Q: The target is an archaeal DUF59 domain-containing protein: MPASGMADRRLDKIRRRVATALSSWNDPHGHGPVTKTGALKGVDVDSNGEVKIAFTPSRPHCPCCLLDLAKMRKTLLQQKRVESVHIEVIGVLESSRWTKVINQ

The starting antibody Fv, numbered sequentially along each chain, is: VH: EVQLVESGGGLVKPGGSLKLSCTASGFTFSSYHMSWVRQTPEKRLEWVAFINRSGSSAYYPDTVKGRFTISRDNAENTLYLQMSSLKSEDTAIYYCARGRKDTLDYWGLGTTLTVSS VL: DIQMTQSPSSLSASLGGRVTITCKASQDTLGWVAWYQHKPGKGPRLLIHYANKLQPGIPSRFSGSGSGRDYSFSISNLEPEDVATYYCLQTIMGYSFGAGTKLELK

A model of the two together, with the target as the first chain:
């Protein structure tokens, strides 16, 4: 069995960096941090620095929400040891199109 | 040393199909996202396909969506671009490029596709 | 889509001189701009990422700056090997390249 103590500490640091960035990311329509608006539906981080987020945008027809998600993804991608970020848009009519555009 | 070598270019008639390959060496291929970028005869650079490190997600601009398919074989260190319904505006030099944090940090030498009747 | 307007389309400068190339984005790119050098018969070479971060192995006479929508790339102490076409790239959302700047020495 590989020793997991170093990997666990690295994963915990990645998780904390991601959580901090998300908790300070405000909804673009004035509803406060995405961690408190219900828009953030899930976060998964692995020890390779791959981050997956499930997200429901507040205004699914607004171009500013699309750009804001792209900016959020890039902000997370800048964090130390974060190697990839995927935002899965869920719960809106155009979820598949949004997911494809944002993760480019 | 990082190397990316494209192959499979050629002359194709409009409506035809062609598959490009890119062989990678000098790095752990499966650890990197990959893209195809083309240079048109007007010397413009255009991104045409992206695939994540595992091959589970792929993205395309509207200009090629539905006609181009990017894929990868991580066991063979090879990236592919399957192109169909080719148009004259697809004429270009096609580069494979390695991605890290959405930056394209190494590119191959390119392979030329000409679509002409 | 985010458009990158690159200027000038071509320029000519003296050995040992300095040149500056600009790109203006149609929207704020938050510094997600890279600069490439491209020589015929070769693949593009990444010089600068995230507006001003020099790639390992790239001489410090290459530099980048800018924020928001306005970005600049400079080469100082021009050498013969700097003859090439230079491109900006935005990566905040998708990939959009500038049209390129062909650099020649006098």
């Amino acid at each position: 069995m590989p020793a997991s103590g170093m990997a666990d500490r690295r994963l915990d640091k990645i998780r904390r960096r991601v959580a901090t960035a998300l908790s300070s990311w405000n909804d673009p329509h004035g509803h406060g941090p995405v961690t408190k608006t219900g828009a953030l539906k899930g976060v998964d981080v692995d020890s390779n620095g791959e981050v997956k987020i499930a997200f429901t945008p507040s205004r699914p027809h607004c171009p500013c929400c699309l750009l804001d998600l792209a900016k959020m993804r890039k902000t997370l991608l800048q964090q130390k040891r974060v190697e990839s970020v995927h935002i899965e848009v869920i719960g809106v009519l155009e979820s598949s199109r949004w997911t494809k555009v944002i993760n480019q | 040393e990082v190397q990316l070598v494209e192959s499979g270019g050629g002359l194709v008639k409009p409506g035809g199909s062609l598959k490009l390959s890119c062989t990678a060496s000098g790095f752990t291929f499966s650890s990197y996202h990959m893209s195809w970028v083309r240079q048109t005869p007007e010397k413009r650079l255009e991104w045409v396909a992206f695939i994540n490190r595992s091959g589970s997600s792929a993205y395309y601009p509207d200009t090629v969506k539905g006609r181009f398919t990017i894929s990868r074989d991580n066991a063979e260190n090879t990236l592919y671009l399957q192109m169909s319904s080719l148009k004259s505006e697809d004429t270009a030099i096609y580069y494979c490029a390695r991605g890290r944090k959405d930056t394209l940090d190494y590119w191959g030498l390119g392979t030329t596709l000409t679509v002409s009747s | 889509d985010i458009q990158m307007t690159q200027s000038p389309s071509s320029l000519s400068a003296s050995l040992g001189g300095r040149v500056t190339i600009t790109c203006k984005a149609s929207q704020d790119t938050l510094g997600w701009v890279a600069w490439y050098q491209h020589k015929p018969g070769k693949g593009p070479r990444l010089l600068i990422h995230y507006a001003n971060k020099l790639q390992p192995g790239i001489p410090s006479r290459f530099s980048g700056s800018g924020s928001g929508r306005d970005y600049s790339f400079s080469i100082s102490n021009l050498e013969p090997e700097d003859v090439a076409t230079y491109y900006c790239l935005q990566t905040i959302m998708g990939y959009s390249f500038g049209a390129g700047t062909k650099l020649e020495l006098k």

A: All structures and binding outcomes here are computer predictions, not measurements.

Q: The first trial is H:R53H, in the heavy chain's CDR-H2. What happens?

A: The arginine lies against target E50 and E83, forming a salt bridge with E50. The swap scores below the starting design, which remains the baseline. The variant cannot be placed reliably on the target, but a shorter, mostly neutral histidine probably suits this acidic patch less well.

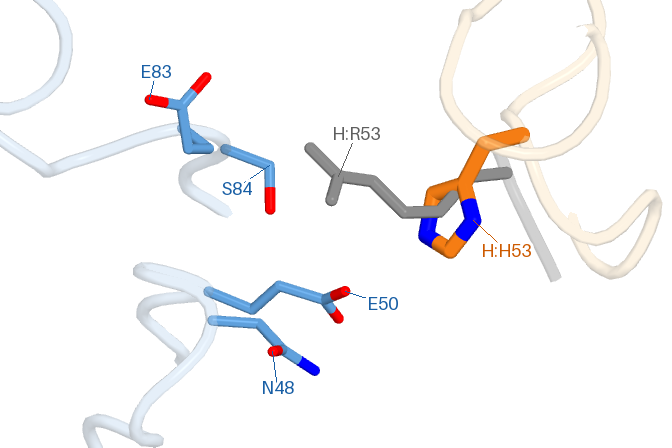
H:R53H near target N48, E50, E83 and S84, with the old side chain gray, the new one orange and target residues blue. Dashes in these pictures mark polar contacts in a single prediction; only those that persist from model to model count as bonds in the text.

Q: What about H:S57R, in the same loop?

A: The serine has no consistent contact with the target. This variant is a better predicted binder and becomes the baseline. The arginine rests against target H86 and hydrogen-bonds to it, apparently spanning a gap to this strand that serine cannot.

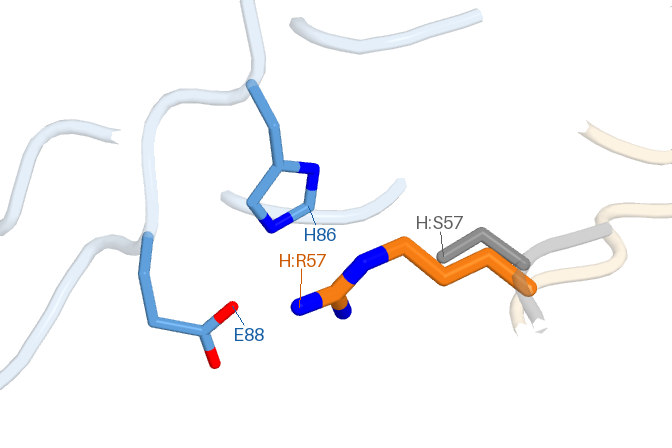
H:S57R with target H86 and E88.

Q: How does H:K101L + L:G94E fare?

A: H:K101, in CDR-H3, hydrogen-bonds to the backbone of target L77 and V82 and leans on L77. L:G94, in the light chain's CDR-L3, only grazes target V101 and Q104. The pair scores far below the baseline and is dropped. No dependable pose emerges. Leucine's side chain cannot donate hydrogen bonds, and glutamate may crowd the glycine's space, so either could be responsible.

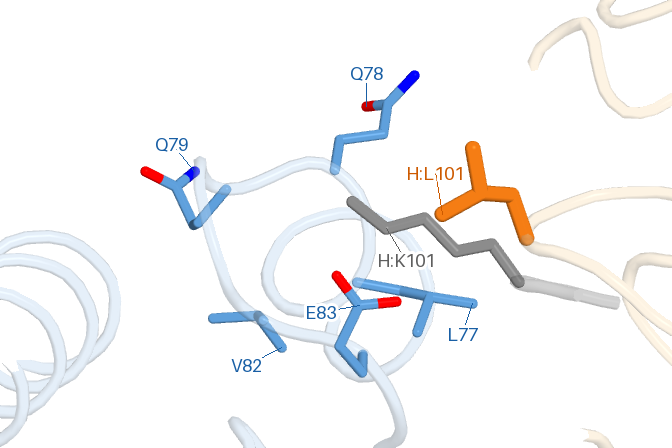
H:K101L overlaid on the baseline pose, with target L77, Q78, Q79, V82 and E83.

Q: What does L:L30I do?

A: This CDR-L1 leucine sits against K71, on a target helix. The swap is computed to be favorable and is kept. Isoleucine still meets K71, while L:D28 gains packing and a salt bridge there and L:Q27 reaches target L67. Meanwhile, L:I92 loses contact with target A70, and L:M93 with target L66. Branching closer to the backbone may settle the loop so that its neighbors engage the helix better.

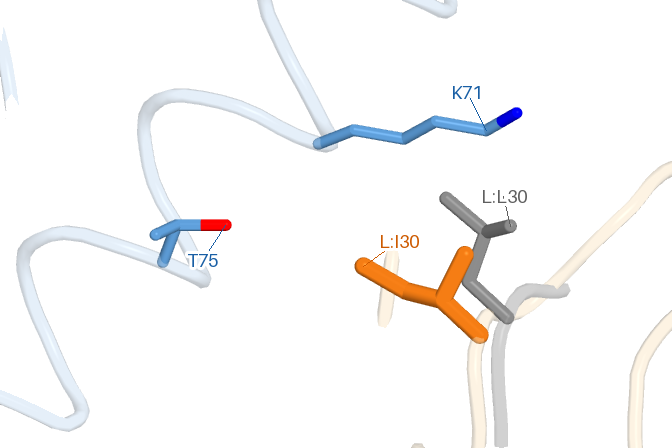
L:L30I with target K71 and T75.

Q: And L:W32F, just along that loop?

A: The tryptophan lies against target K74 and Q78. Phenylalanine scores above the baseline and is carried forward. It keeps those partners, and L:I92 regains target A70. However, H:R53 loses its salt bridge to target E50, and H:D102 loses its bridge to target R73 and its packing against K74. The smaller ring may fit the helix more easily, though the contacts alone do not explain the gain.

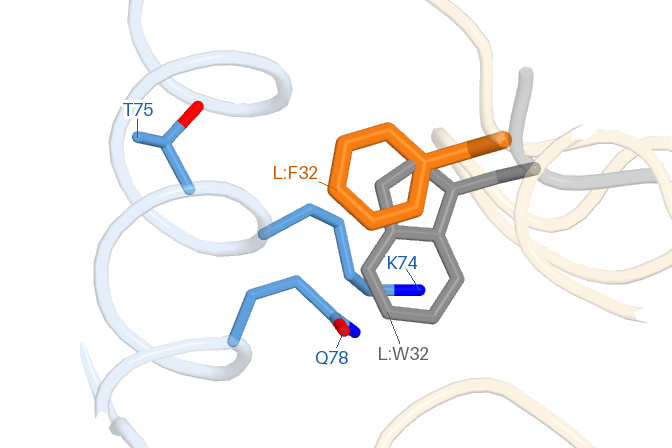
L:W32F with target K74, T75 and Q78.

Q: What comes of H:R57L + L:F32W?

A: H:R57 contacts and hydrogen-bonds to target H86, close to the positive charge of target K52, while L:F32 meets target K74 and Q78. The combination is a poorer predicted binder, so the baseline stands. Leucine touches H86 without the hydrogen bond, and tryptophan keeps the ring's partners. H:Y60 and H:D62 gain polar contacts with target K100, and H:K101 picks up target E83 but loses its bond to the backbone of target Q79. Lost hydrogen bonds, the larger ring or both may outweigh any relief of charge repulsion.

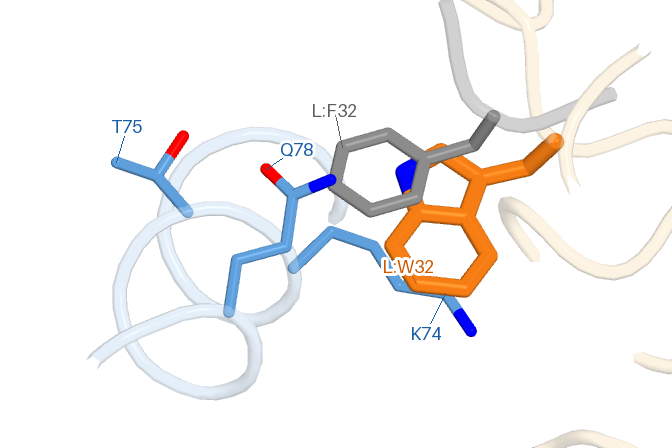
L:F32W with target K74, T75 and Q78.

Q: How about H:R100Y + L:Q27R?

A: H:R100, in CDR-H3, forms a salt bridge with target E83, and L:Q27, in CDR-L1, brushes target L67. Together the swaps are computed to be strongly unfavorable, and neither is kept. Tyrosine hardly reaches E83, while the new arginine settles against L67. H:R53 regains its bridge to target E50, and H:R57 is no longer close to target K52. A bulky ring beside E83 or an added positive charge near the lysine-rich helix could be the cost, but this trial cannot separate them.

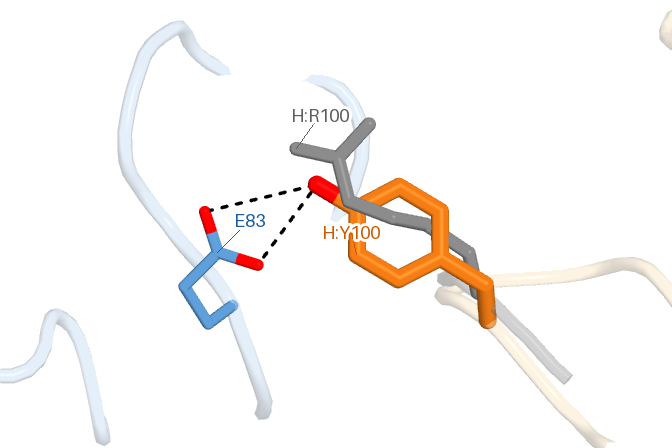
H:R100Y with target E83.

Q: What happens in CDR-L3 with L:I92L + L:M93I?

A: L:I92 lies across target A70, K71 and K74, and L:M93 touches target A70 and V101. The pair scores above the baseline and replaces it. L:L92 keeps the same partners and adds a hydrogen bond from its backbone to K74, while L:I93 retains A70 but leaves V101. Reshaping these hydrophobic side chains probably seats the loop better on the helix, although neither swap can be credited alone.

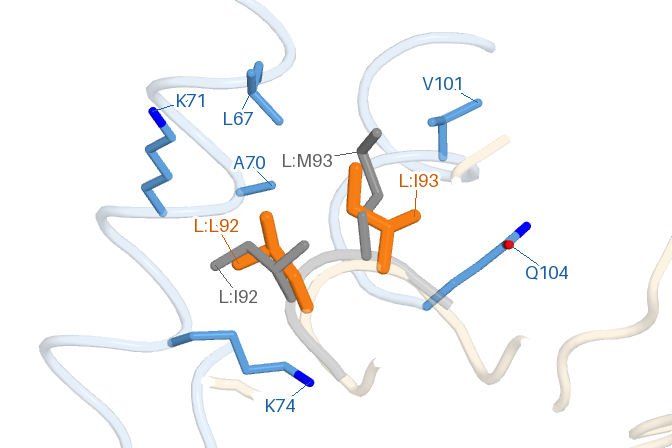
L:I92L + L:M93I with target L67, A70, K71, K74, V101 and Q104.

Q: And L:I30V + L:L92V?

A: Both existing residues touch target K71, and L:L92 also covers target A70 and K74, with its backbone bond to K74. The result is a much poorer predicted binder and is set aside. Both valines meet K71, but L:V92 no longer engages A70 or K74. L:G94 also loses a backbone-to-backbone hydrogen bond with target Q104, while H:R53 gains a salt bridge to target E83. The shorter side chains together probably leave the helix underpacked.

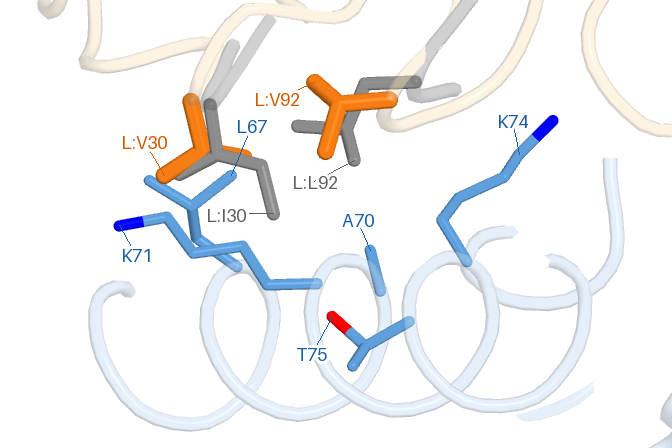
L:I30V + L:L92V with target L67, A70, K71, K74 and T75.

Q: What is the prediction for H:D102Y + L:I93L?

A: H:D102, in CDR-H3, only skims target K74, L77 and Q78, and L:I93 rests on target A70. This variant falls far below the baseline in score and is not retained. Tyrosine presses against K74 and leucine reaches both A70 and target V101, but the antibody shifts and L:G94 loses its backbone bond to target Q104. The new packing may come at the expense of the overall fit, with either swap a possible cause.

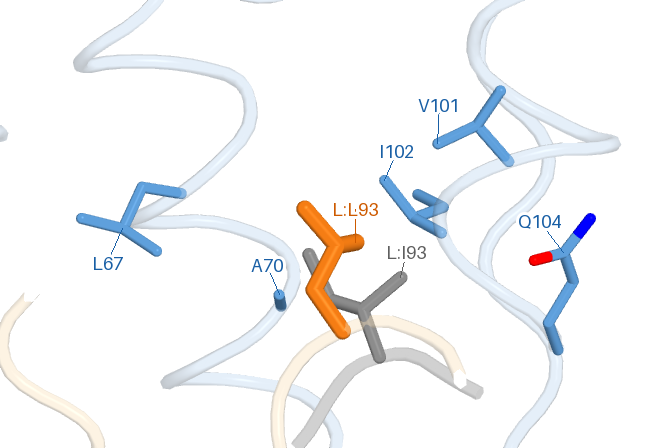
L:I93L with target L67, A70, V101, I102 and Q104.

Q: What does L:F32W do on its own?

A: Phenylalanine is still lying against target K74 and Q78. Restoring tryptophan is computed to be unfavorable, so L:F32 stays. The larger ring touches the same residues, H:K101 gains contact with target E83, and H:D102 recovers its interactions with target R73 and K74. Yet the backbone bond from L:L92 to K74 disappears. Phenylalanine is also preferred in the earlier trial, before that bond appears, so ring fit seems a likelier explanation than the bond alone.

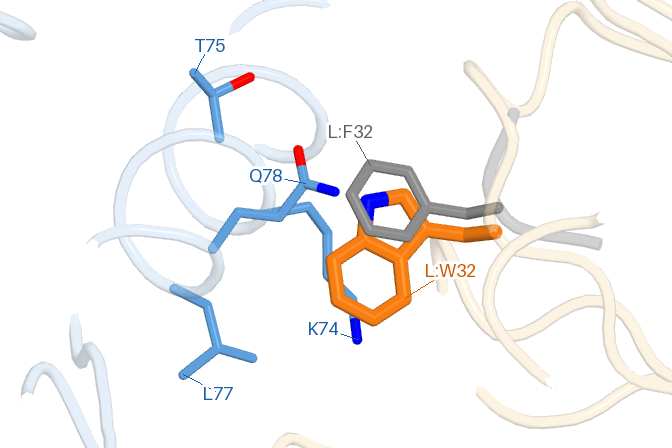
L:F32W with target K74, T75, L77 and Q78.

Q: How does H:R57G compare?

A: The arginine sits on target H86 and hydrogen-bonds to it, with target K52 nearby. Glycine makes a far poorer predicted binder, leaving the baseline unchanged. It has no lasting contact with the target. Losing the H86 interaction is the likely cost, and extra loop flexibility may add to it.

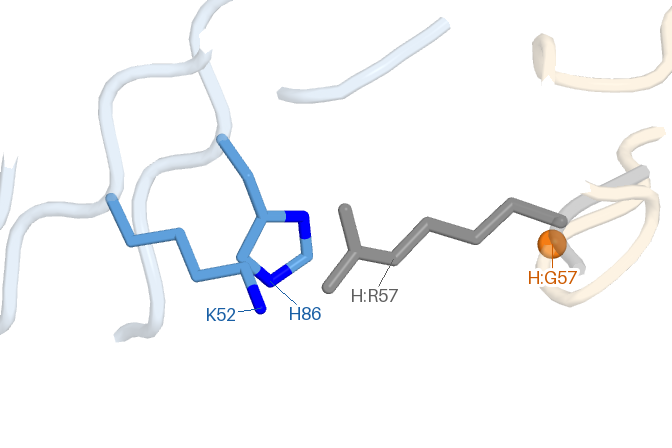
H:R57G with target K52 and H86.

Q: And H:R57K?

A: This replaces the same arginine, with its packing and hydrogen bond at target H86. Lysine scores far below the baseline, and arginine stays. The lysine still hydrogen-bonds to H86 but no longer lies against it, and L:L92 loses its backbone bond to target K74. Charge and a hydrogen bond thus seem insufficient. Taken with serine, leucine and glycine, this suggests that arginine's flat guanidinium group matters because it can pack and bond at once.

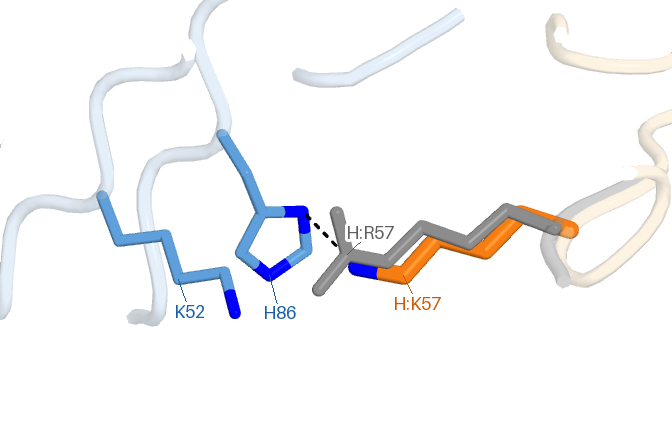
H:R57K with target K52 and H86.

Q: What about H:K101M?

A: The lysine lies along target L77 and hydrogen-bonds to the target backbone at L77, Q79 and V82. Methionine is computed to be highly unfavorable and is not adopted. Its contacts are unknown, since no reliable pose is found. It has a similar shape but lacks the ammonium group, which probably anchors lysine among the carbonyls at the end of the helix. That would also fit the earlier trial containing H:K101L.

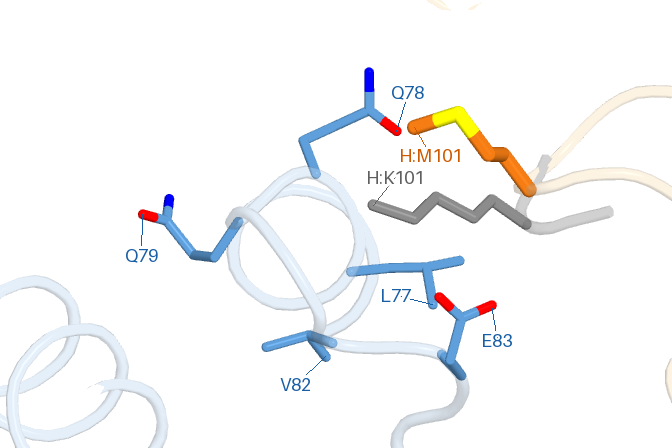
H:K101M overlaid on the baseline pose, with target L77, Q78, Q79, V82 and E83.

Q: How does H:R100K turn out?

A: The arginine forms a salt bridge with target E83. Lysine scores about level with the baseline, which is retained. It makes no persistent target contact, but H:R53 now bridges to E83 and H:D102 comes against target K74. These contacts may compensate, so the bridge from H:R100 appears replaceable, and its loss alone may not explain the trial containing H:R100Y.

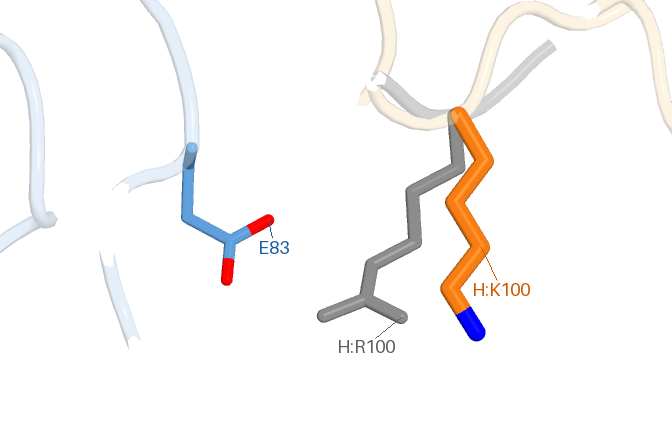
H:R100K with target E83.

Q: Which design is best overall?

A: The one carrying H:S57R + L:L30I + L:W32F + L:I92L + L:M93I is a far better predicted binder than the start, and its interface is modelled with confidence.

Its sequence is: VH: EVQLVESGGGLVKPGGSLKLSCTASGFTFSSYHMSWVRQTPEKRLEWVAFINRSGSRAYYPDTVKGRFTISRDNAENTLYLQMSSLKSEDTAIYYCARGRKDTLDYWGLGTTLTVSS VL: DIQMTQSPSSLSASLGGRVTITCKASQDTIGFVAWYQHKPGKGPRLLIHYANKLQPGIPSRFSGSGSGRDYSFSISNLEPEDVATYYCLQTLIGYSFGAGTKLELK

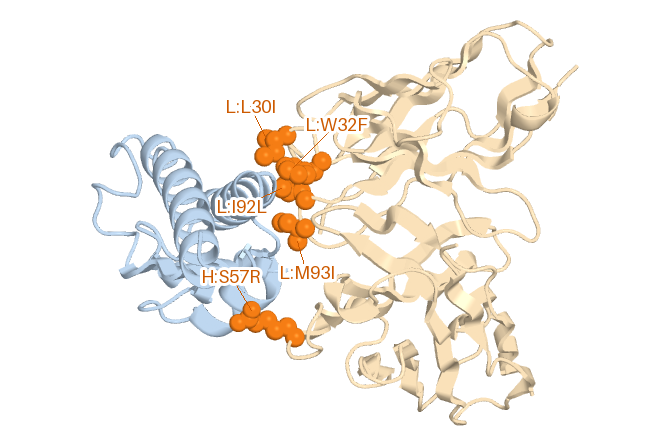
The whole final complex, with the target pale blue, the binder pale orange and side chains that differ from the start as orange spheres.

Q: What does this target want from a binder?

A: On the heavy chain, the predictions favor lysine at H:101 to bond with the target backbone at L77, Q79 and V82, and arginine at H:57 to both pack and bond with target H86. They also favor positive side chains facing target E50 and E83, with arginine at H:53 and either arginine or lysine at H:100. H:Y59 adds packing around target K100, N103 and Q104, though it is untested.

On the light chain, they favor closely fitted hydrophobic side chains along the target helix: isoleucine at L:30 against K71, phenylalanine at L:32 against K74 and Q78, and leucine at L:92 paired with isoleucine at L:93 around A70. These accompany a salt bridge from L:D28 to target K71 and hydrogen bonds from the CDR-L3 backbone to target K74 and Q104.

The predictions argue against a hydrophobic residue at H:101, histidine at H:53, replacing H:R57, or enlarging L:F32 to tryptophan. Valines at L:30 and L:92 and tyrosine at H:100 or H:102 also look risky, although that evidence comes only from paired swaps. Extra contacts do not by themselves improve predicted binding, and they often fail to when a backbone hydrogen bond is lost.